Engineer: How does a small helical binder grip a surface that mixes acidic side chains, exposed loop backbone and greasy patches? That is the problem posed by ACR COG1399, from Eubacteriales.

The target sequence is: MNINLYDVLTVVGKEMSIETSLEQLQEDFQGEQLVLNSKEPFCVTLKCLEKNVVQIQCNLTIEAKRSCSRCLDDVMCEYPLTICRTVNVEKKEAYTDDASETDEICYIEDCTLDIDRLVLDELFTIIPMNVLCKEDCKGICKVCGTNLNKSTCNCDQTVPDPRMAVFSDIFNQFKEV

The starting 63-residue minibinder is: SHMSPVQRLRRMQRARAIYPILFAIMLRELIKKLGKKPSPKELENLQKKTKRKLYRIMPFIPV

Structure prediction before any mutation:
């Protein structure tokens, strides 16, 4: 899923379009194991706007297999994406909406566009951090990991919430940078 | 990686706990830069930047 940008950058105003798809892309999203597919093939449109500057456009729908935030069971989700990025290929920077600022990019290396990285960079800004398999999900046992929607366990549920203990440690790590 | 279900859930829950703290820090910096209340569009962009930053740092935070 790599596109060489040399050809589109040869002439200002040059456009090209490529049809592609995402198939079984596996990604770790903050401890969640995602499996991602494009619902249908989609077009990536490239337009050279000026020397070393390309506009990247695509519209797609991602089908995501996600993990329930309480019990880790599979949840099927769909996410429509509209991507429009203006990038300097030499500086590896994307222009923001106000054009006075730039963001460093992860999806261009050696004049080559990595479509998978471009899609992930957008997807991870829009998907909700949490999903549930159902509204009244019982979750997993925080001691043994048993899915309490499907069975039971004999674990002592009076064990302190580990989020409270971990929270302090994470906060302190940020202070020292 | 070979994390247990409990460890995976803890890591996912930590991202939820970290996000508002990170957002508050970045919002404070944005207000200082602007000298005024951010617009709704500026806040939306800040939310996206915060999620990208969280995604980049979470692999380095212990379970």
């Amino acid at each position: 899923m790599n596109i060489n940008l040399y050809d589109v950058l040869t002439v200002v105003g040059k456009e090209m379009s490529i049809e592609t798809s995402l198939e079984q892309l596996q990604e770790d999203f903050q401890g969640e194991q995602l499996v991602l597919n494009s619902k249908e093939p989609f077009c990536v449109t490239l337009k050279c706007l000026e020397k070393n500057v390309v506009q990247i456009q695509c519209n797609l729908t991602i089908e995501a297999k996600r993990s329930c935030s309480r019990c880790l069971d599979d949840v099927m989700c769909e996410y429509p994406l509209t991507i429009c990025r203006t990038v300097n290929v030499e500086k590896k920077e994307a222009y923001t909406d106000d054009a006075s600022e730039t963001d460093e990019i992860c999806y261009i290396e050696d004049c080559t566009l990595d479509i998978d990285r471009l899609v992930l960079d957008e997807l991870f800004t829009i998907i909700p951090m949490n999903v549930l398999c159902k509204e009244d999900c019982k979750g997993i046992c925080k001691v043994c990991g048993t899915n309490l929607n499907k069975s039971t366990c004999n674990c002592d549920q009076t064990v302190p919430d580990p989020r409270m203990a971990v929270f302090s440690d994470i906060f302190n790590q940020f202070k020292e940078v | 990686s070979h994390m247990s279900p409990v460890q995976r859930l803890r890591r996912m829950q930590r991202a939820r706990a970290i996000y508002p703290i990170l957002f508050a820090i970045m919002l404070r910096e944005l207000i200082k830069k602007l000298g005024k209340k951010p617009s709704p569009k500026e806040l939306e962009n800040l939310q996206k930047k915060t999620k990208r930053k969280l995604y980049r740092i979470m692999p380095f935070i212990p379970v």

Analyst: All structures here, and all calls on whether binding rises, falls or holds, are computed rather than measured. Mutated residues belong to the binder and their contact partners to the target. The starting design is the current lead until a mutant is predicted to beat it.

Engineer: In helix 2, L54 grazes target Q30 and M129, and M58 grazes Q30. What is expected of L54->R with M58->F?

Analyst: Likely comparable binding, so neither is kept. R54 hydrogen-bonds to Q30 and F58 rests on F174, but the pose shifts and the new contacts bring no evident advantage.

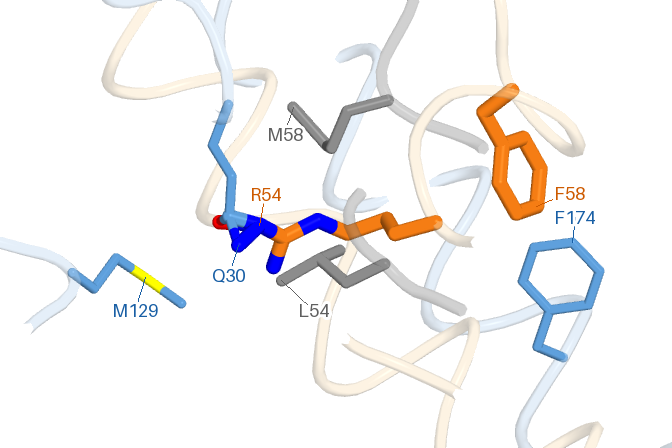
L54->R and M58->F near target Q30, M129 and F174, with old side chains gray, new ones orange and target residues blue. Dashes in these pictures mark polar contacts in a single prediction; the description keeps to bonds found in a majority of the models.

Engineer: R8 in helix 1 lies against target L72, and N45 in helix 2 skims D97. R8->I with N45->R: tighter, looser or the same?

Analyst: Predicted tighter, and this becomes the current lead. I8 gives L72 a nonpolar partner, while R45 forms salt bridges with E101 and D103. Either could account for the gain.

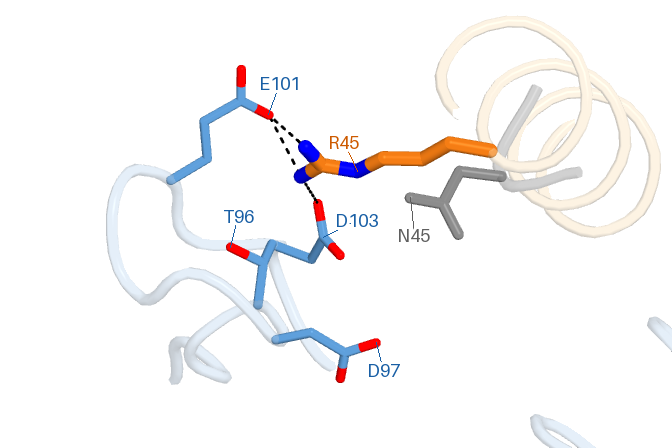
N45->R with target T96, D97, E101 and D103.

Engineer: Helix 1's R11 pairs with target D28 and bonds to the G31 backbone; helix 2's K51 bonds to the T125 backbone. What is the net effect of R11->A with K51->N?

Analyst: A large predicted loss. A11 only brushes Q30, while N51 keeps the T125 bond. Losing the arginine's polar contacts may matter, but the shorter side chain at 51 could also contribute.

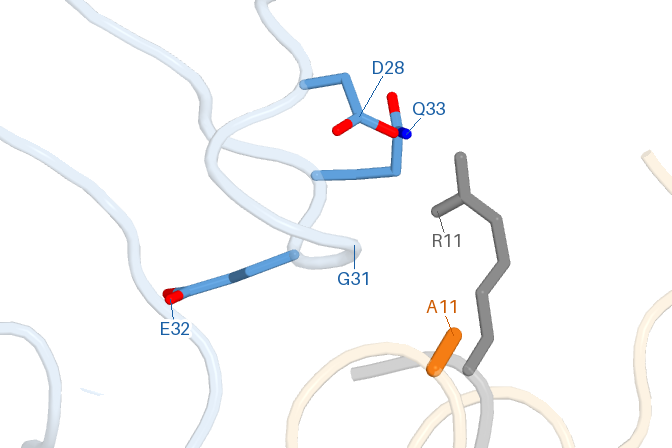
R11->A with target D28, G31, E32 and Q33.

Engineer: R16 in helix 1 pairs with target E32 and hydrogen-bonds to S69, N130 and the backbone of Q30 and M129. R45 holds E101 and D103. Would R16->G with R45->A hurt?

Analyst: Yes, it's predicted to hurt. G16 hardly reaches M129 and A45 has no stable partner. Both sets of salt bridges vanish, and glycine may also weaken the helix.

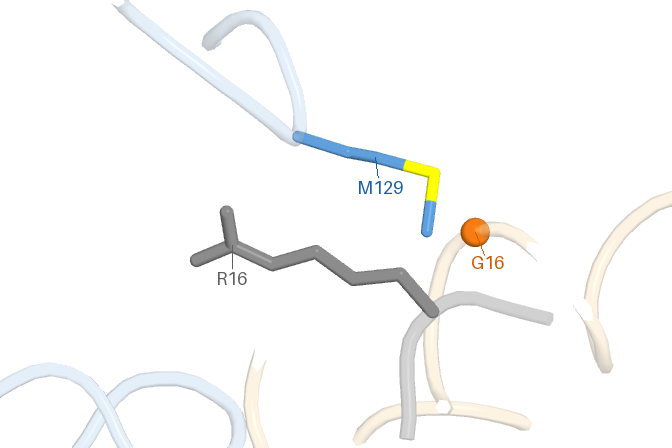
R16->G near target M129, with the old binder overlaid on the new pose.

Engineer: V6, early in helix 1, rests on target K142, and R16 has its polar network. Does V6->I with R16->K enhance binding?

Analyst: No, modelled binding drops. I6 extends to V143 and G145, but K16 merely lies against N130. The missing hydrogen bonds and E32 salt bridge plausibly outweigh the added packing.

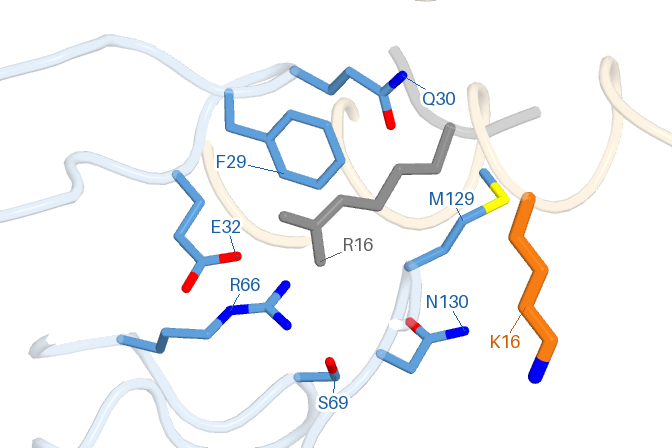
R16->K with target F29, Q30, E32, R66, S69, M129 and N130.

Engineer: Helix 1's M12 sits against target G31, E32 and L72, and K51 against T125. Briefly: M12->A with K51->N, and binding?

Analyst: Predicted to impair it severely, with no reliable bound pose emerging. Removing methionine may leave a cavity. However, both mutants carrying K51->N fare very badly, so M12 cannot take sole blame.

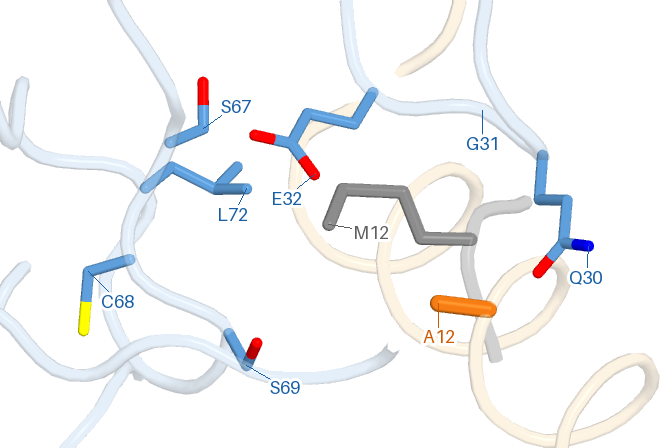
M12->A with target Q30, G31, E32, S67, C68, S69 and L72.

Engineer: Again V6 meets target K142, and R16 links E32 and the nearby loops. What is expected of V6->N with R16->M?

Analyst: Likely impaired binding. N6 bonds to the backbone of C141 and K142, while M16 only leans on M129. Methionine has length but no charge or side-chain hydrogen-bond donors, which probably matters here.

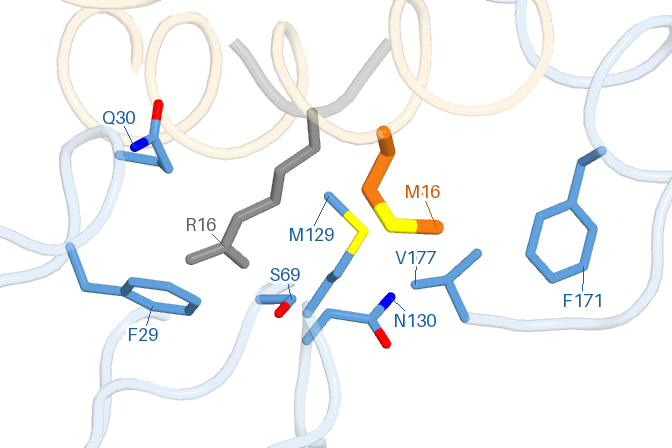
R16->M with target F29, Q30, S69, M129, N130, F171 and V177.

Engineer: K51 touches target T125 and bonds to its backbone; P62, in the binder's tail, grazes Q173. Your verdict on K51->L with P62->N?

Analyst: Tighter, by prediction, so both enter the current lead. L51 packs against T125 without the bond, N62 has no lasting contact, and binder R16 gains a bond to the target F29 backbone. Position 51 may value nonpolar bulk above hydrogen bonding, though neither mutation is isolated.

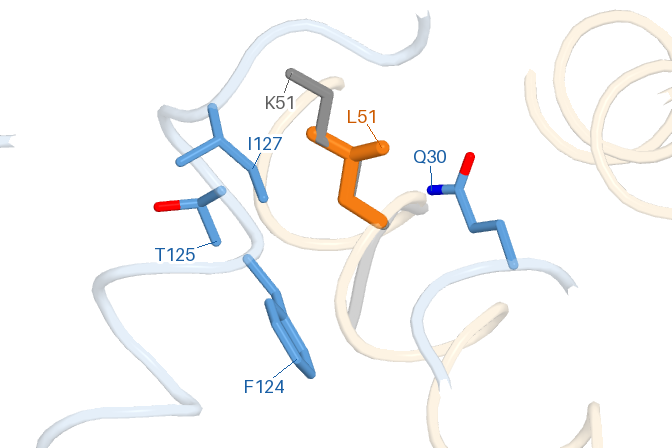
K51->L with target Q30, F124, T125 and I127.

Engineer: V6 still rests on target K142, while R16 engages E32, N130 and the backbone of F29, Q30 and M129. What is the net effect of V6->L with R16->K?

Analyst: No net effect is predicted, and the current lead stays. L6 adds I140, C144 and G145. Here K16 retains the E32 salt bridge and M129 backbone bond, perhaps enough to stand in for arginine.

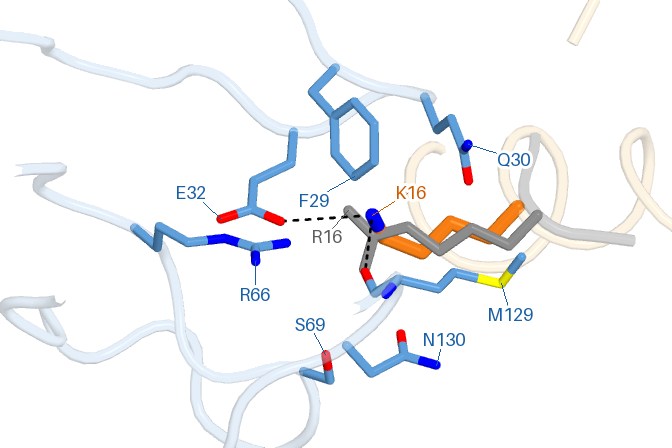
R16->K with target F29, Q30, E32, R66, S69, M129 and N130.

Engineer: In helix 1, L9 nestles against target R70 and I140, and I21 skims F167, I170 and F174. Would L9->Q with I21->V hurt?

Analyst: Yes, weaker binding is expected. Q9 bonds to the R70 backbone and still meets I140, while V21 touches F171. A polar amide may suit I140 less well than leucine, though the smaller valine could share responsibility.

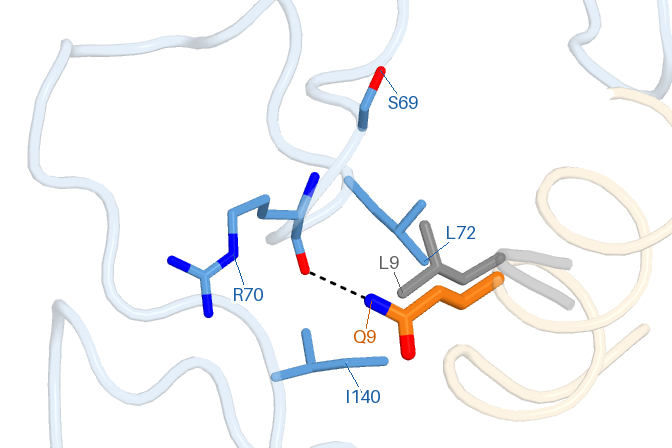
L9->Q with target S69, R70, L72 and I140.

Engineer: R45 lies on target T96 and pairs with E101; N62 has no regular partner. Does reverting both, R45->N with N62->P, enhance binding?

Analyst: No, predicted binding falls sharply. Neither restored residue holds a contact, and binder R16 loses its bond to target F29. The likeliest cause is that short, neutral asparagine cannot replace the salt bridge.

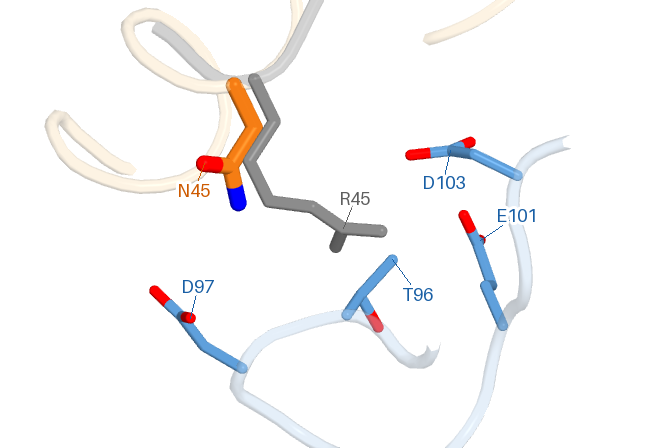
R45->N with target T96, D97, E101 and D103.

Engineer: With V6 on target K142 and R16 in its network, what about V6->I with R16->K on the current lead?

Analyst: No computed effect, so neither is kept. I6 adds V143, C144 and G145, and K16 holds E32 and the M129 backbone. The same pair lost ground earlier, when lysine missed those bonds, so tolerance seems to depend on the surrounding design.

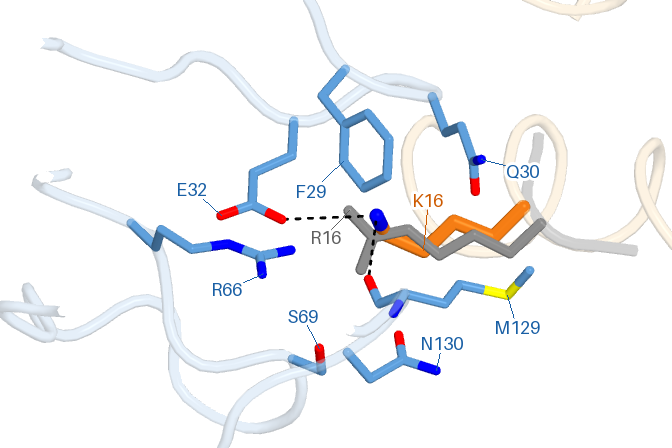
R16->K with target F29, Q30, E32, R66, S69, M129 and N130.

Engineer: V6 contacts target K142, while I18 in helix 1 has no consistent partner. What is expected of V6->A with I18->F?

Analyst: Likely weaker binding. F18 reaches I170 and F174, but A6 scarcely touches I140 and K142, and binder M12 loses target L72. The aromatic contact apparently cannot offset looser packing near the start of the helix.

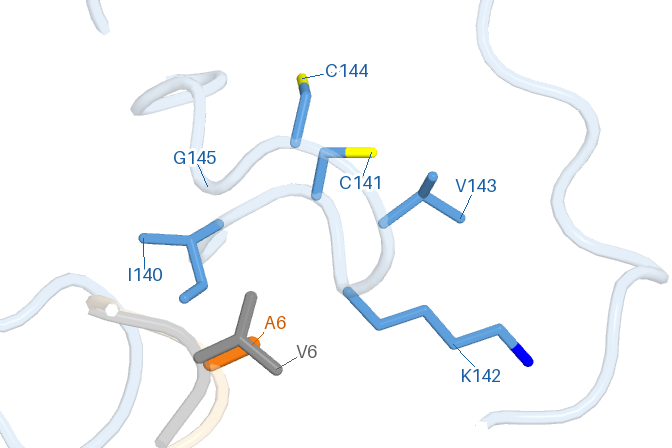
V6->A with target I140, C141, K142, V143, C144 and G145.

Engineer: Helix 1's A15 touches target Q30; helix 2's Y55 bonds to E27 and lies on F124. A15->I with Y55->R: tighter, looser or the same?

Analyst: Modelled as tighter, making this the current lead. I15 stays on Q30, R55 keeps F124 without the E27 bond, and binder I21 gains target F171. Isoleucine may fill space better, but the contacts do not clearly explain the gain.

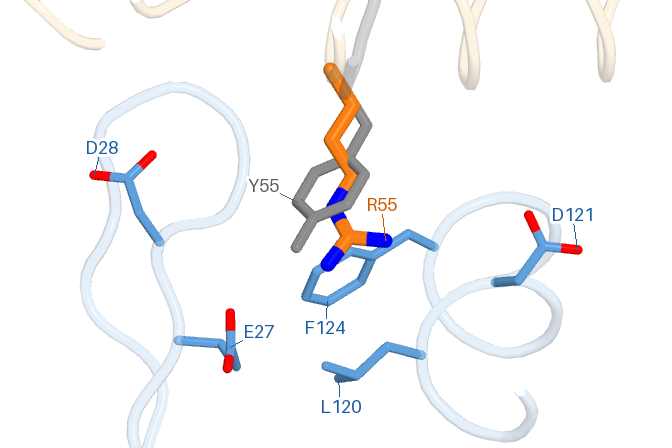
Y55->R with target E27, D28, L120, D121 and F124.

Engineer: Helix 1's R10 grazes target K142. Helix 2's R52 pairs with D121 and packs against T125, close to the like-charged R85. What is the net effect of R10->K with R52->H?

Analyst: A large computed loss. H52 hardly reaches D121, and K10 sits near positively charged R163. Histidine is shorter and mostly neutral, so the broken salt bridge is a probable cause, possibly compounded by repulsion at K10.

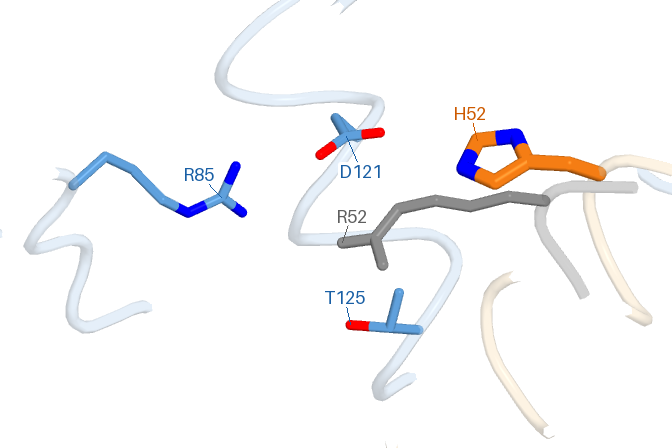
R52->H with target R85, D121 and T125.

Engineer: R52 holds target D121 and T125, and L54 now rests on Q30. Would R52->Y with L54->I hurt?

Analyst: Yes, it's predicted to hurt badly. Neither new residue keeps a stable contact. Binder K48 picks up target D121, apparently without compensating. Both replacements of R52 accompany large losses, suggesting its charge and reach matter, although neither comes alone.

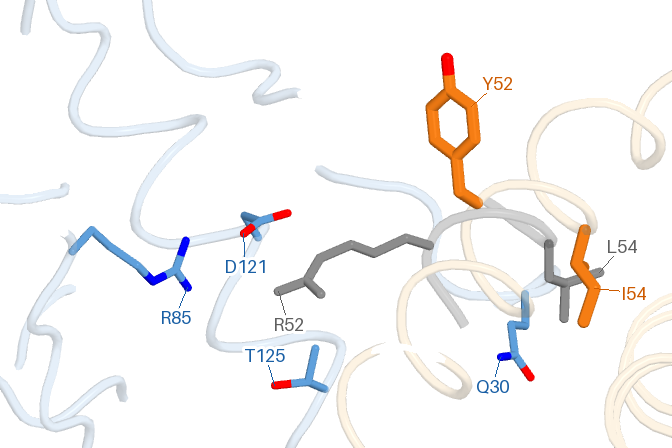
R52->Y and L54->I with target Q30, R85, D121 and T125.

Engineer: Binder E29 in helix 1 has no steady partner, and R55 lies on target F124. Does E29->S with R55->W enhance binding?

Analyst: No, predicted binding is about unchanged, and neither is kept. S29 stays out of contact, while W55 spreads over C106, L120, D121 and F124. Position 55 seems to accept different large side chains without rewarding extra coverage.

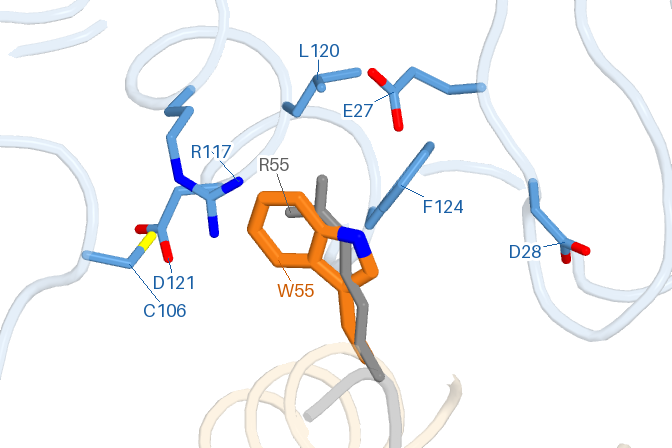
R55->W with target E27, D28, C106, R117, L120, D121 and F124.

Engineer: Which design comes out best overall?

Analyst: The one carrying R8->I, A15->I, N45->R, K51->L, Y55->R and P62->N. Its predicted binding is far better than the start's, with a confidently modelled interface.

Its sequence is: SHMSPVQILRRMQRIRAIYPILFAIMLRELIKKLGKKPSPKELERLQKKTLRKLRRIMPFINV

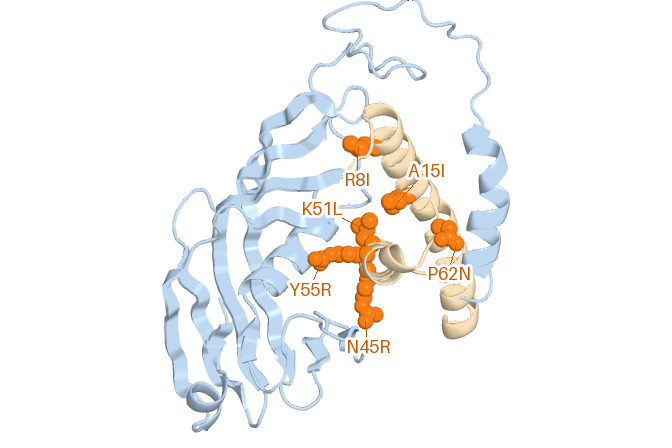
The final complex, with the target pale blue, the binder pale orange and side chains that differ from the start as orange spheres.

Engineer: So what does this target want from a binder?

Analyst: The predictions favor long, positive side chains facing its acids: binder R45 at target E101 and D103, R52 at D121, and R16 at E32, where arginine also bonds to loop backbone and lysine only sometimes suffices.

They also favor nonpolar packing. Binder V6 meets target K142; I8, L9 and M12 gather around L72; I15 covers Q30; and L51 rests on T125. Binder A17, I18, I21, I25 and I57 line the target patch of F167, I170, F171 and F174, and position 55 places a large side chain on F124.

Since mutations come in pairs, individual roles remain inferences. Still, the predictions argue against neutral residues at 16, 45 and 52, alanine at 6, 11 or 12, glutamine at 9 and asparagine at 51.